The binder in this study covers a patch of a bacterial putative pterin-4-alpha-carbinolamine dehydratase where a helical surface lies beside a strand. The target's helical part offers the nonpolar side chains of two methionines, a valine, an alanine and a phenylalanine, flanked by charged residues. Its strand offers backbone groups for hydrogen bonding.

Target sequence: MPTILTQADIQQVLGELKGWAWERDALEKTYRFGSFREAMSFMVRAAFEAEALNHHPEWANVYDRVTVRLATHDAGGKVTAKDVELARRFEKISWVG

Starting nanobody (VHH) sequence: EVQLVESGGGLVQPGGSLRLSCAASGSISGFNVMAWYRQAPGKGRELVAGITNVGLTLYADSVKGRFTISRDNAKNTLYLQMNSLRPEDTAVYYCAFLNLATRGGPLSFYWGQGTLVTVSS

Computed backbone of the complex, before any changes:
Amino acid sequence: MPTILTQADIQQVLGELKGWAWERDALEKTYRFGSFREAMSFMVRAAFEAEALNHHPEWANVYDRVTVRLATHDAGGKVTAKDVELARRFEKISWVG
Amino acid sequence: EVQLVESGGGLVQPGGSLRLSCAASGSISGFNVMAWYRQAPGKGRELVAGITNVGLTLYADSVKGRFTISRDNAKNTLYLQMNSLRPEDTAVYYCAFLNLATRGGPLSFYWGQGTLVTVSS
């Protein structure tokens, strides 16, 4: 049974995760890149991180943008520690890119 | 759905070479990634190399300079050229197909059944 983060937990995490928001019970961010190729590079690297955690985002790509939504399916679609960990991993990718 | 069939595994001496192939069939569309993973006895499955249908590649540090990933988009076939093989490369090698769901939705991962590579004297 995954532990759902409280509002206080999420607000503390959002202080760390710049550009992320808590919307409709999920963590969300839109990443913007300089090109389609850069956006694809991010998504490929992010997909391997998601597989490593066995925790997958819901996302969409429109040319140079990637919109990411993180929530835990078996926690009622709400935010858990897995969502936060995956967001942190994605933030490391954006600095490499 | 996507089906993946690996071939080319076998027994090879240290320092030798081997070429793995993976034929993909089924519903293949959109931006996608093909990859090789491997799993040694008693270890978790690890990424070896990946390549997109637009030519972006990545490699695990342990194989850089020795392994080369490539793909033929017309045949939907993935390759792994493995040179300078070492005993620690011994593993079951799995082909993976990833549809990144660029139009929305969850990721789709498909796996082959694996091909054994043994590097031993």

All structures are computed, and each change in binding is a structure prediction model's assessment of the interface, not a measurement. Numbering is sequential along each chain rather than by an antibody scheme, and residues belong to the binder unless assigned to the target.

At the start, A35, Y37, L47 and L58 surround target F48, while F31, V33 and L56 cover target R37, M40 and V44 between them. In CDR3, L100 and T102 hydrogen-bond through their backbones to target W59 and N61, respectively. Each trial mutates the best design so far, called the reference, and is compared with it.

## Trial 1: A101W

A101W is predicted to be neutral. In CDR3, A101 only grazes target W59 and A60, and tryptophan only grazes target N61. The large ring apparently finds little to bury against, and the reference stands.

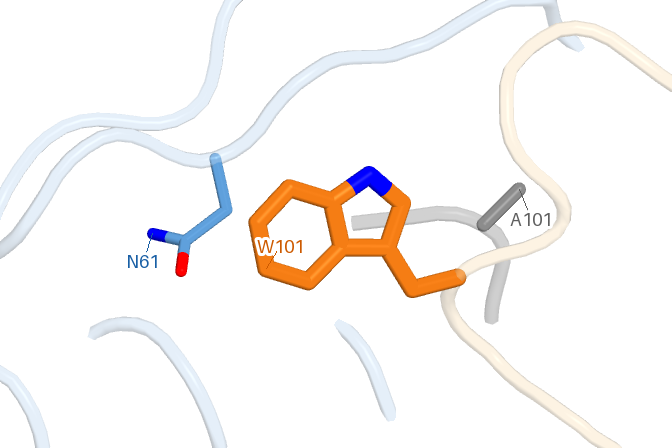
A101W beside target N61, with the old side chain in gray, the new one in orange and the target in blue. Only one of the repeated predictions is pictured each time, with dashes for its possible hydrogen bonds; a bond that most other predictions lack is treated as absent in the text.

## Trial 2: F109S

F109S leaves predicted binding about the same and is not kept. The CDR3 phenylalanine rests against target E51, whereas serine hydrogen-bonds to it. A polar interaction may compensate for the lost packing.

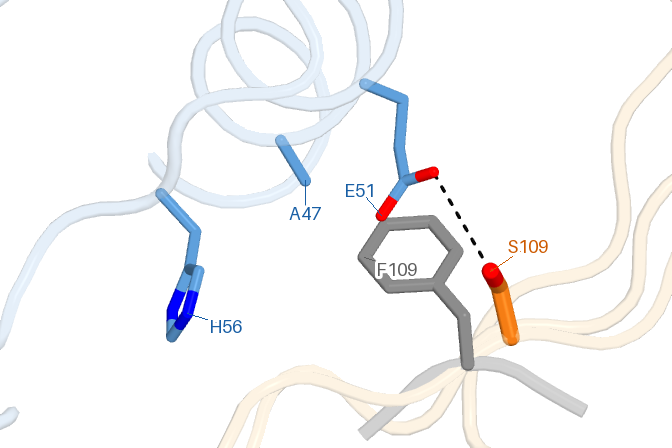
F109S with target A47, E51 and H56.

## Trial 3: L100F/F109K

L100F/F109K gives a predicted loss. In the reference, L100 lies against target M43 and V44, and F109 against target E51. The variant cannot be placed reliably, so its contacts offer no explanation, and neither mutation can be singled out.

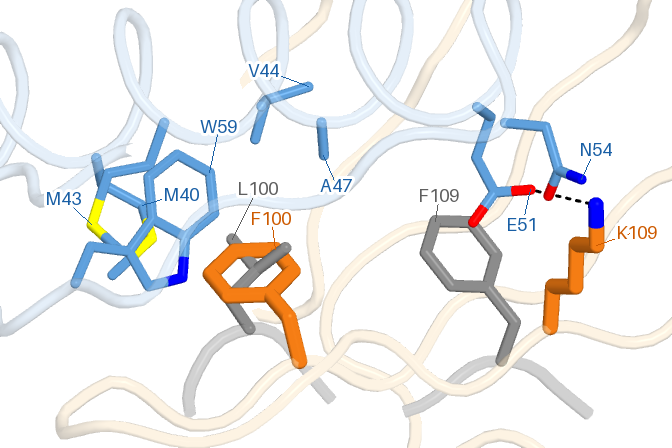
L100F/F109K with target M40, M43, V44, A47, E51, N54 and W59.

## Trial 4: L58Y/G105T

The L58Y/G105T variant is predicted to bind more weakly. L58 in CDR2 meets target F48, and G105 in CDR3 brushes target E58 and W59. Both replacements add bulk, but the new binding geometry is too uncertain to show whether crowding is the cause.

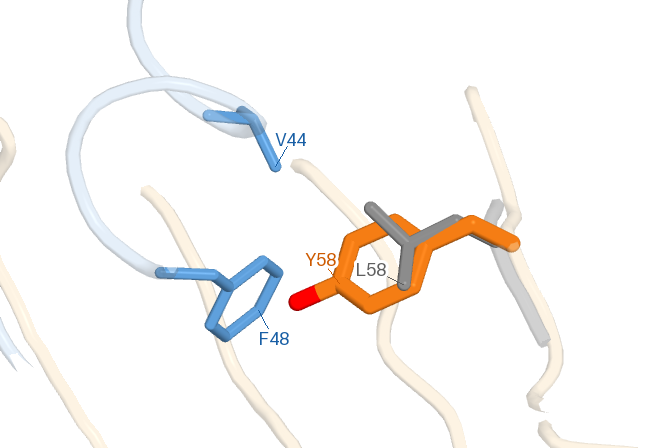
L58Y near target V44 and F48, with the variant laid onto the reference pose.

## Trial 5: T102N/L107E

T102N/L107E is predicted to be neutral and is set aside. Asparagine preserves the backbone bond to target N61 but gives up threonine's packing against target M40, M43 and N61. Glutamate loses leucine's contacts with target A47, H56 and W59. The binder shifts, and new contacts, including A96 with target F48 and the A101 backbone with target W59, may make up the difference.

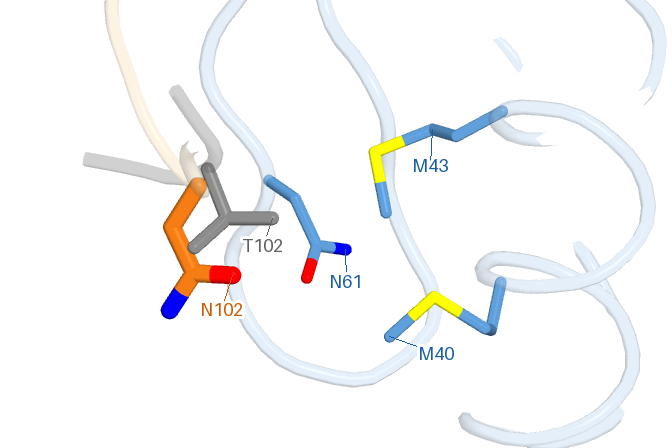
T102N with target M40, M43 and N61.

## Trial 6: P106Q/F109V

P106Q/F109V brings a predicted gain and becomes the reference. Proline has no lasting contact, while glutamine just reaches target H56. Valine keeps phenylalanine's contact with target E51. The binder repositions, with framework Y37 hydrogen-bonding to the backbone of target V44 and L58 meeting target R37. Removing proline may let CDR3 settle differently, although the two mutations are not separated.

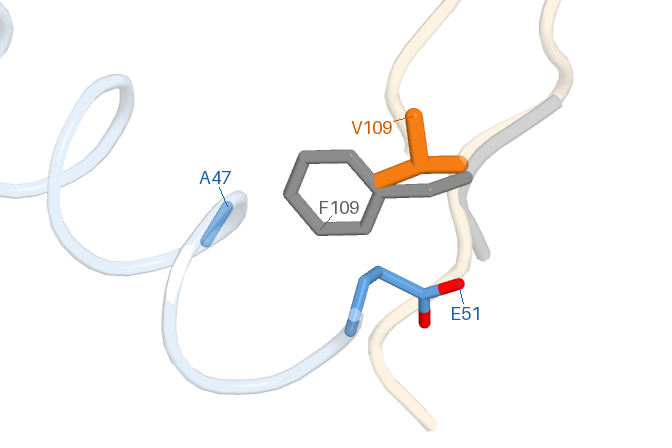
F109V near target A47 and E51, with the old binder laid onto the new pose.

## Trial 7: G105L/L107M

G105L/L107M is predicted to be deleterious. G105 has no stable contact here, and leucine in its place only skims target P57, E58 and W59. M107 retains target A47 and H56 but exchanges target W59 for P57. Although CDR3 gains contacts along the strand, L47 and L58 lose target R45 and R37, respectively, which may outweigh them.

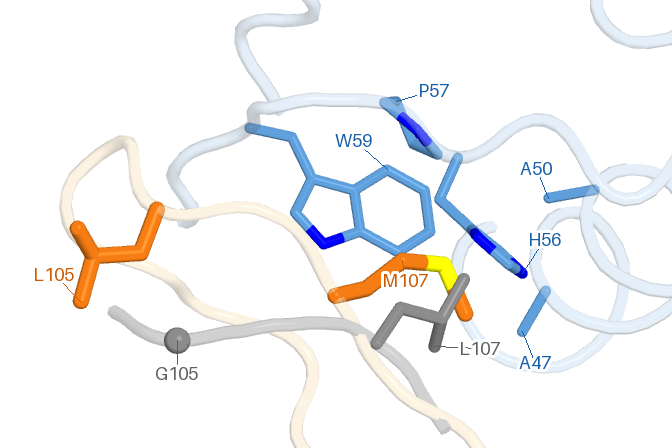
G105L/L107M with target A47, A50, H56, P57 and W59.

## Trial 8: F31I/L107M

With F31I/L107M, the nanobody is predicted to bind more tightly, and both mutations carry forward. F31 in CDR1 has no persistent contact in the reference, whereas isoleucine nestles against the nonpolar target F36 and M40. Methionine keeps leucine's contacts with target A47 and H56, but not W59.

The binder shifts, bringing A35 and L47 onto target F48 and L56 onto target M40, while Y37 loses its hydrogen bond. Better coverage of the helical surface is a plausible cause, but neither mutation is tested alone.

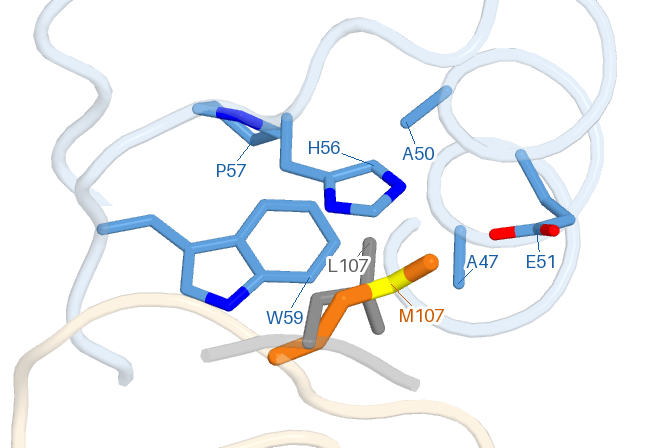
L107M with target A47, A50, E51, H56, P57 and W59.

## Trial 9: L58W/G105L

L58W/G105L causes a large predicted loss. Tryptophan contacts target F48 as leucine does, but A35 loses its own contact with that ring. In the current reference, G105 forms a backbone hydrogen bond with target W59. L105 lacks this bond, which passes to G104. Either mutation could be responsible.

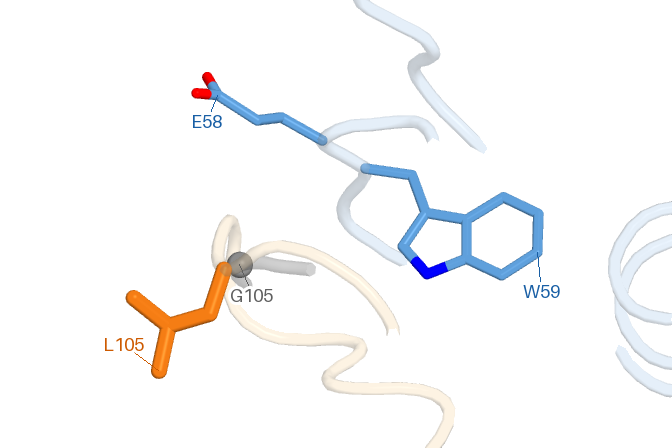
G105L, from the double mutant, with target E58 and W59.

## Trial 10: G105L

G105L alone is predicted to be strongly deleterious, so it suffices for a large loss without L58W. Again the backbone bond to target W59 moves to G104, and leucine makes only glancing contact with target P57, E58 and W59. Glycine, with no side chain and unusual backbone freedom, probably permits a close approach to the strand that leucine cannot reproduce.

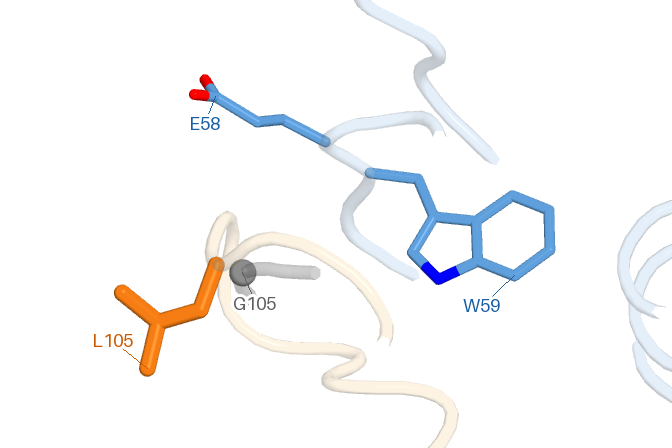
G105L alone, with target E58 and W59.

## Trial 11: L98F

L98F is predicted to be beneficial and joins the reference. At the base of CDR3, leucine touches only target F48, while phenylalanine spans target A47, F48 and E51. Hydrogen bonds also appear from the M107 backbone to target H56 and from framework W111 to target E51. The broad, flat ring seems to fill space against the helix and help seat its neighbours.

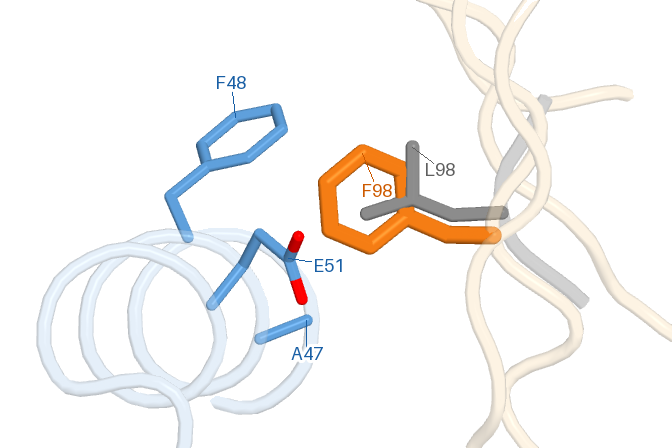
L98F with target A47, F48 and E51.

## Trial 12: L56I/V109G

The L56I/V109G variant is predicted to bind far more weakly. L56 in CDR2 lies across target R37, M40 and S41, but isoleucine reaches only target F36. Glycine removes most of valine's contact with target E51. The binder moves, and I31 loses target F36 and M40. Disturbing both ends of the helical patch at once may unseat it.

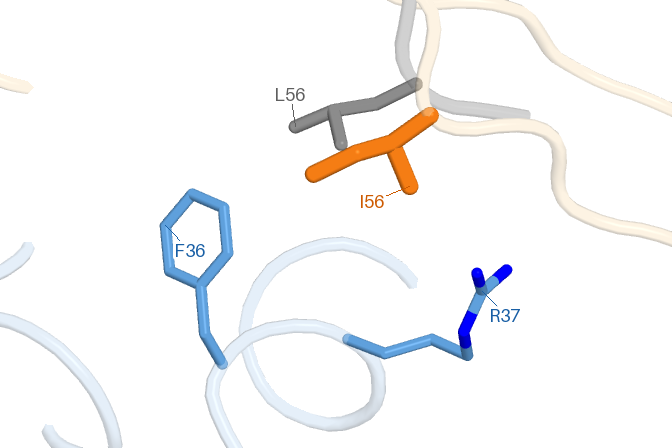
L56I near target F36 and R37, with the old binder laid onto the new pose.

## Trial 13: G104I/S108H

For G104I/S108H, the result is a large predicted loss. Isoleucine packs against target A60, which glycine only brushes, while histidine loses serine's faint contact with target H56. Elsewhere, L56 leaves target M40, L58 leaves target R45, and M107 loses its bond to target H56. One local contact seems to come at the expense of the wider fit.

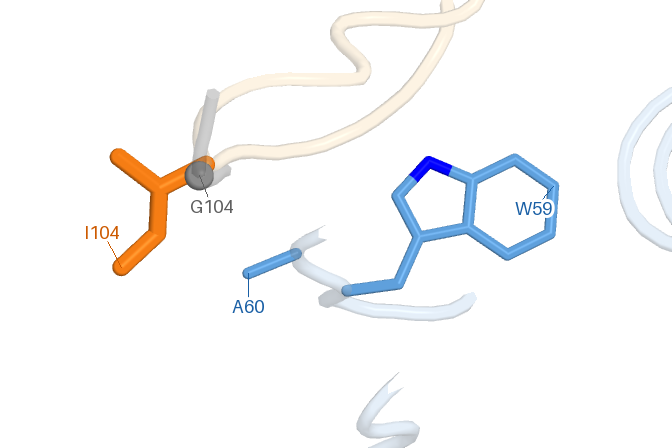
G104I with target W59 and A60.

## Trial 14: L100Q/T102V

L100Q/T102V is predicted to be highly deleterious. The backbone hydrogen bonds from L100 to target W59 and from T102 to target N61 both disappear, as does threonine's packing against target M43. Q106 and M107 also lose bonds to target H56. The original side chains probably help position the loop's backbone, though their separate roles are unresolved.

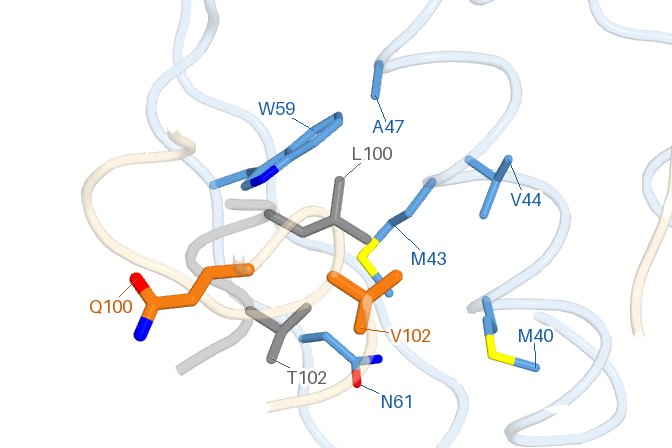
L100Q/T102V with target M40, M43, V44, A47, W59 and N61.

## Trial 15: G105V/V109F

G105V/V109F produces a large predicted loss. V105 contacts target E58 but forfeits glycine's bond to target W59, and L100 loses its bond there too. F109 meets target E51 as valine does, while F98 loses that contact. The result fits a need for glycine at 105, although F109 may contribute.

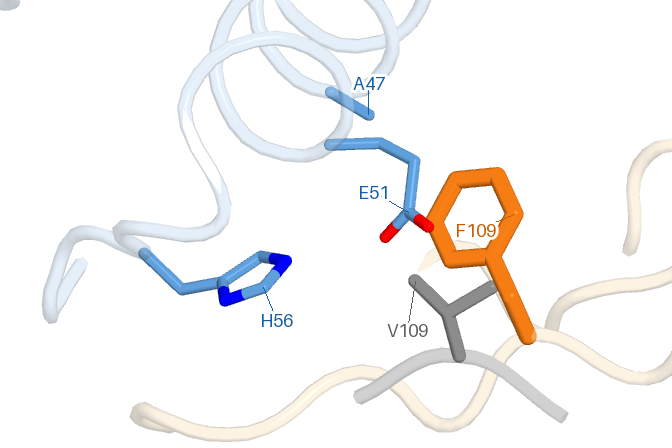
V109F with target A47, E51 and H56.

## Trial 16: A101N

A101N is predicted to be neutral, leaving the reference unchanged. Alanine and asparagine both make only marginal contact with target W59. Together with A101W, this suggests that the side chain at 101 matters little to the interface.

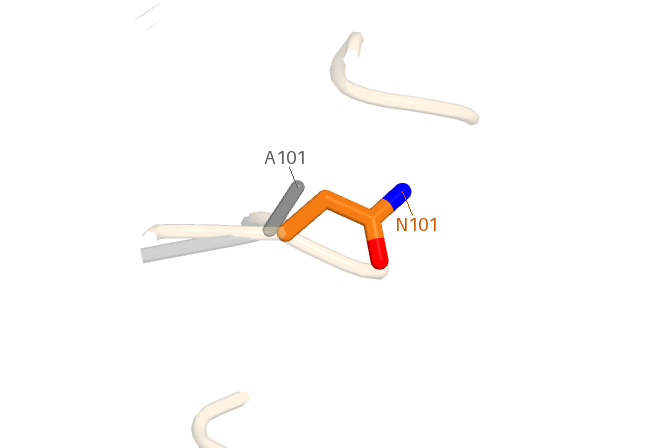
A101N, with no target residue close enough to be drawn.

## Trial 17: F98W/G104K

With F98W/G104K, the nanobody is predicted to bind much more weakly. Tryptophan keeps target A47 and F48 but loses target E51. Lysine trades glycine's light contacts with target W59 and A60 for packing against target E58. Despite these complementary charges, L100 and T102 lose their backbone bonds to the strand, suggesting that added bulk at one or both sites displaces CDR3.

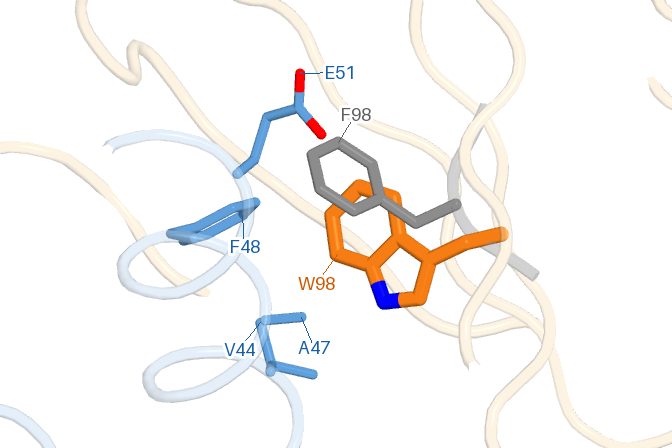
F98W with target V44, A47, F48 and E51.

## Trial 18: L56R/L100F

L56R/L100F is predicted to be strongly deleterious. Arginine puts a positive charge where leucine contacts target R37, M40 and S41, and phenylalanine enlarges a residue whose backbone bonds to target W59. Repulsion and crowding are both conceivable, but no reliable geometry emerges to support either.

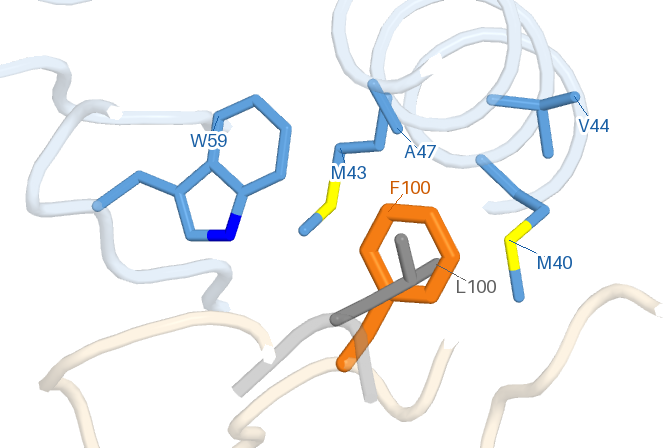
L100F with target M40, M43, V44, A47 and W59.

## The resulting design

The best design is the reference from trial 11. It carries F31I/L98F/P106Q/L107M/F109V and is predicted to bind far more tightly than the starting nanobody, with a confidently modelled interface.

Final sequence: EVQLVESGGGLVQPGGSLRLSCAASGSISGINVMAWYRQAPGKGRELVAGITNVGLTLYADSVKGRFTISRDNAKNTLYLQMNSLRPEDTAVYYCAFFNLATRGGQMSVYWGQGTLVTVSS

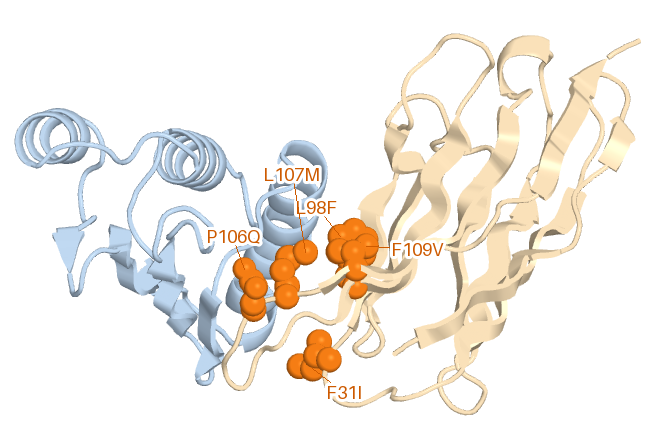
The whole final complex, with the target in pale blue, the binder in pale orange and the side chains that differ from the start as orange spheres.

On the target's helical surface, the predictions favor nonpolar side chains of fitting shape. I31 and L56 cover the region around target M40, while V33, A35, L47 and L58 surround target F48. Phenylalanine at 98, the only beneficial mutation tested alone, spans target A47, F48 and E51. V109 and W111 also meet target E51, the latter with a hydrogen bond.

Along the target's strand and adjoining loop, the predictions favor backbone hydrogen bonds from CDR3: L100 and G105 to target W59, T102 to target N61, and M107 to target H56 and P57. The flexible M107 side chain also packs against target A47, A50 and W59, and the polar Q106 bonds to the backbone of target H56.

Position 101 tolerates both replacements tried, but glycine is strongly favored at 105. Bulk at 104, aromatic rings at 58, tryptophan at 98, glycine at 109 and replacement of L56 or L100 all accompany predicted losses, though only in paired mutations. Overall, the predictions favor fuller packing on the helix that leaves CDR3's backbone pairing with the strand intact.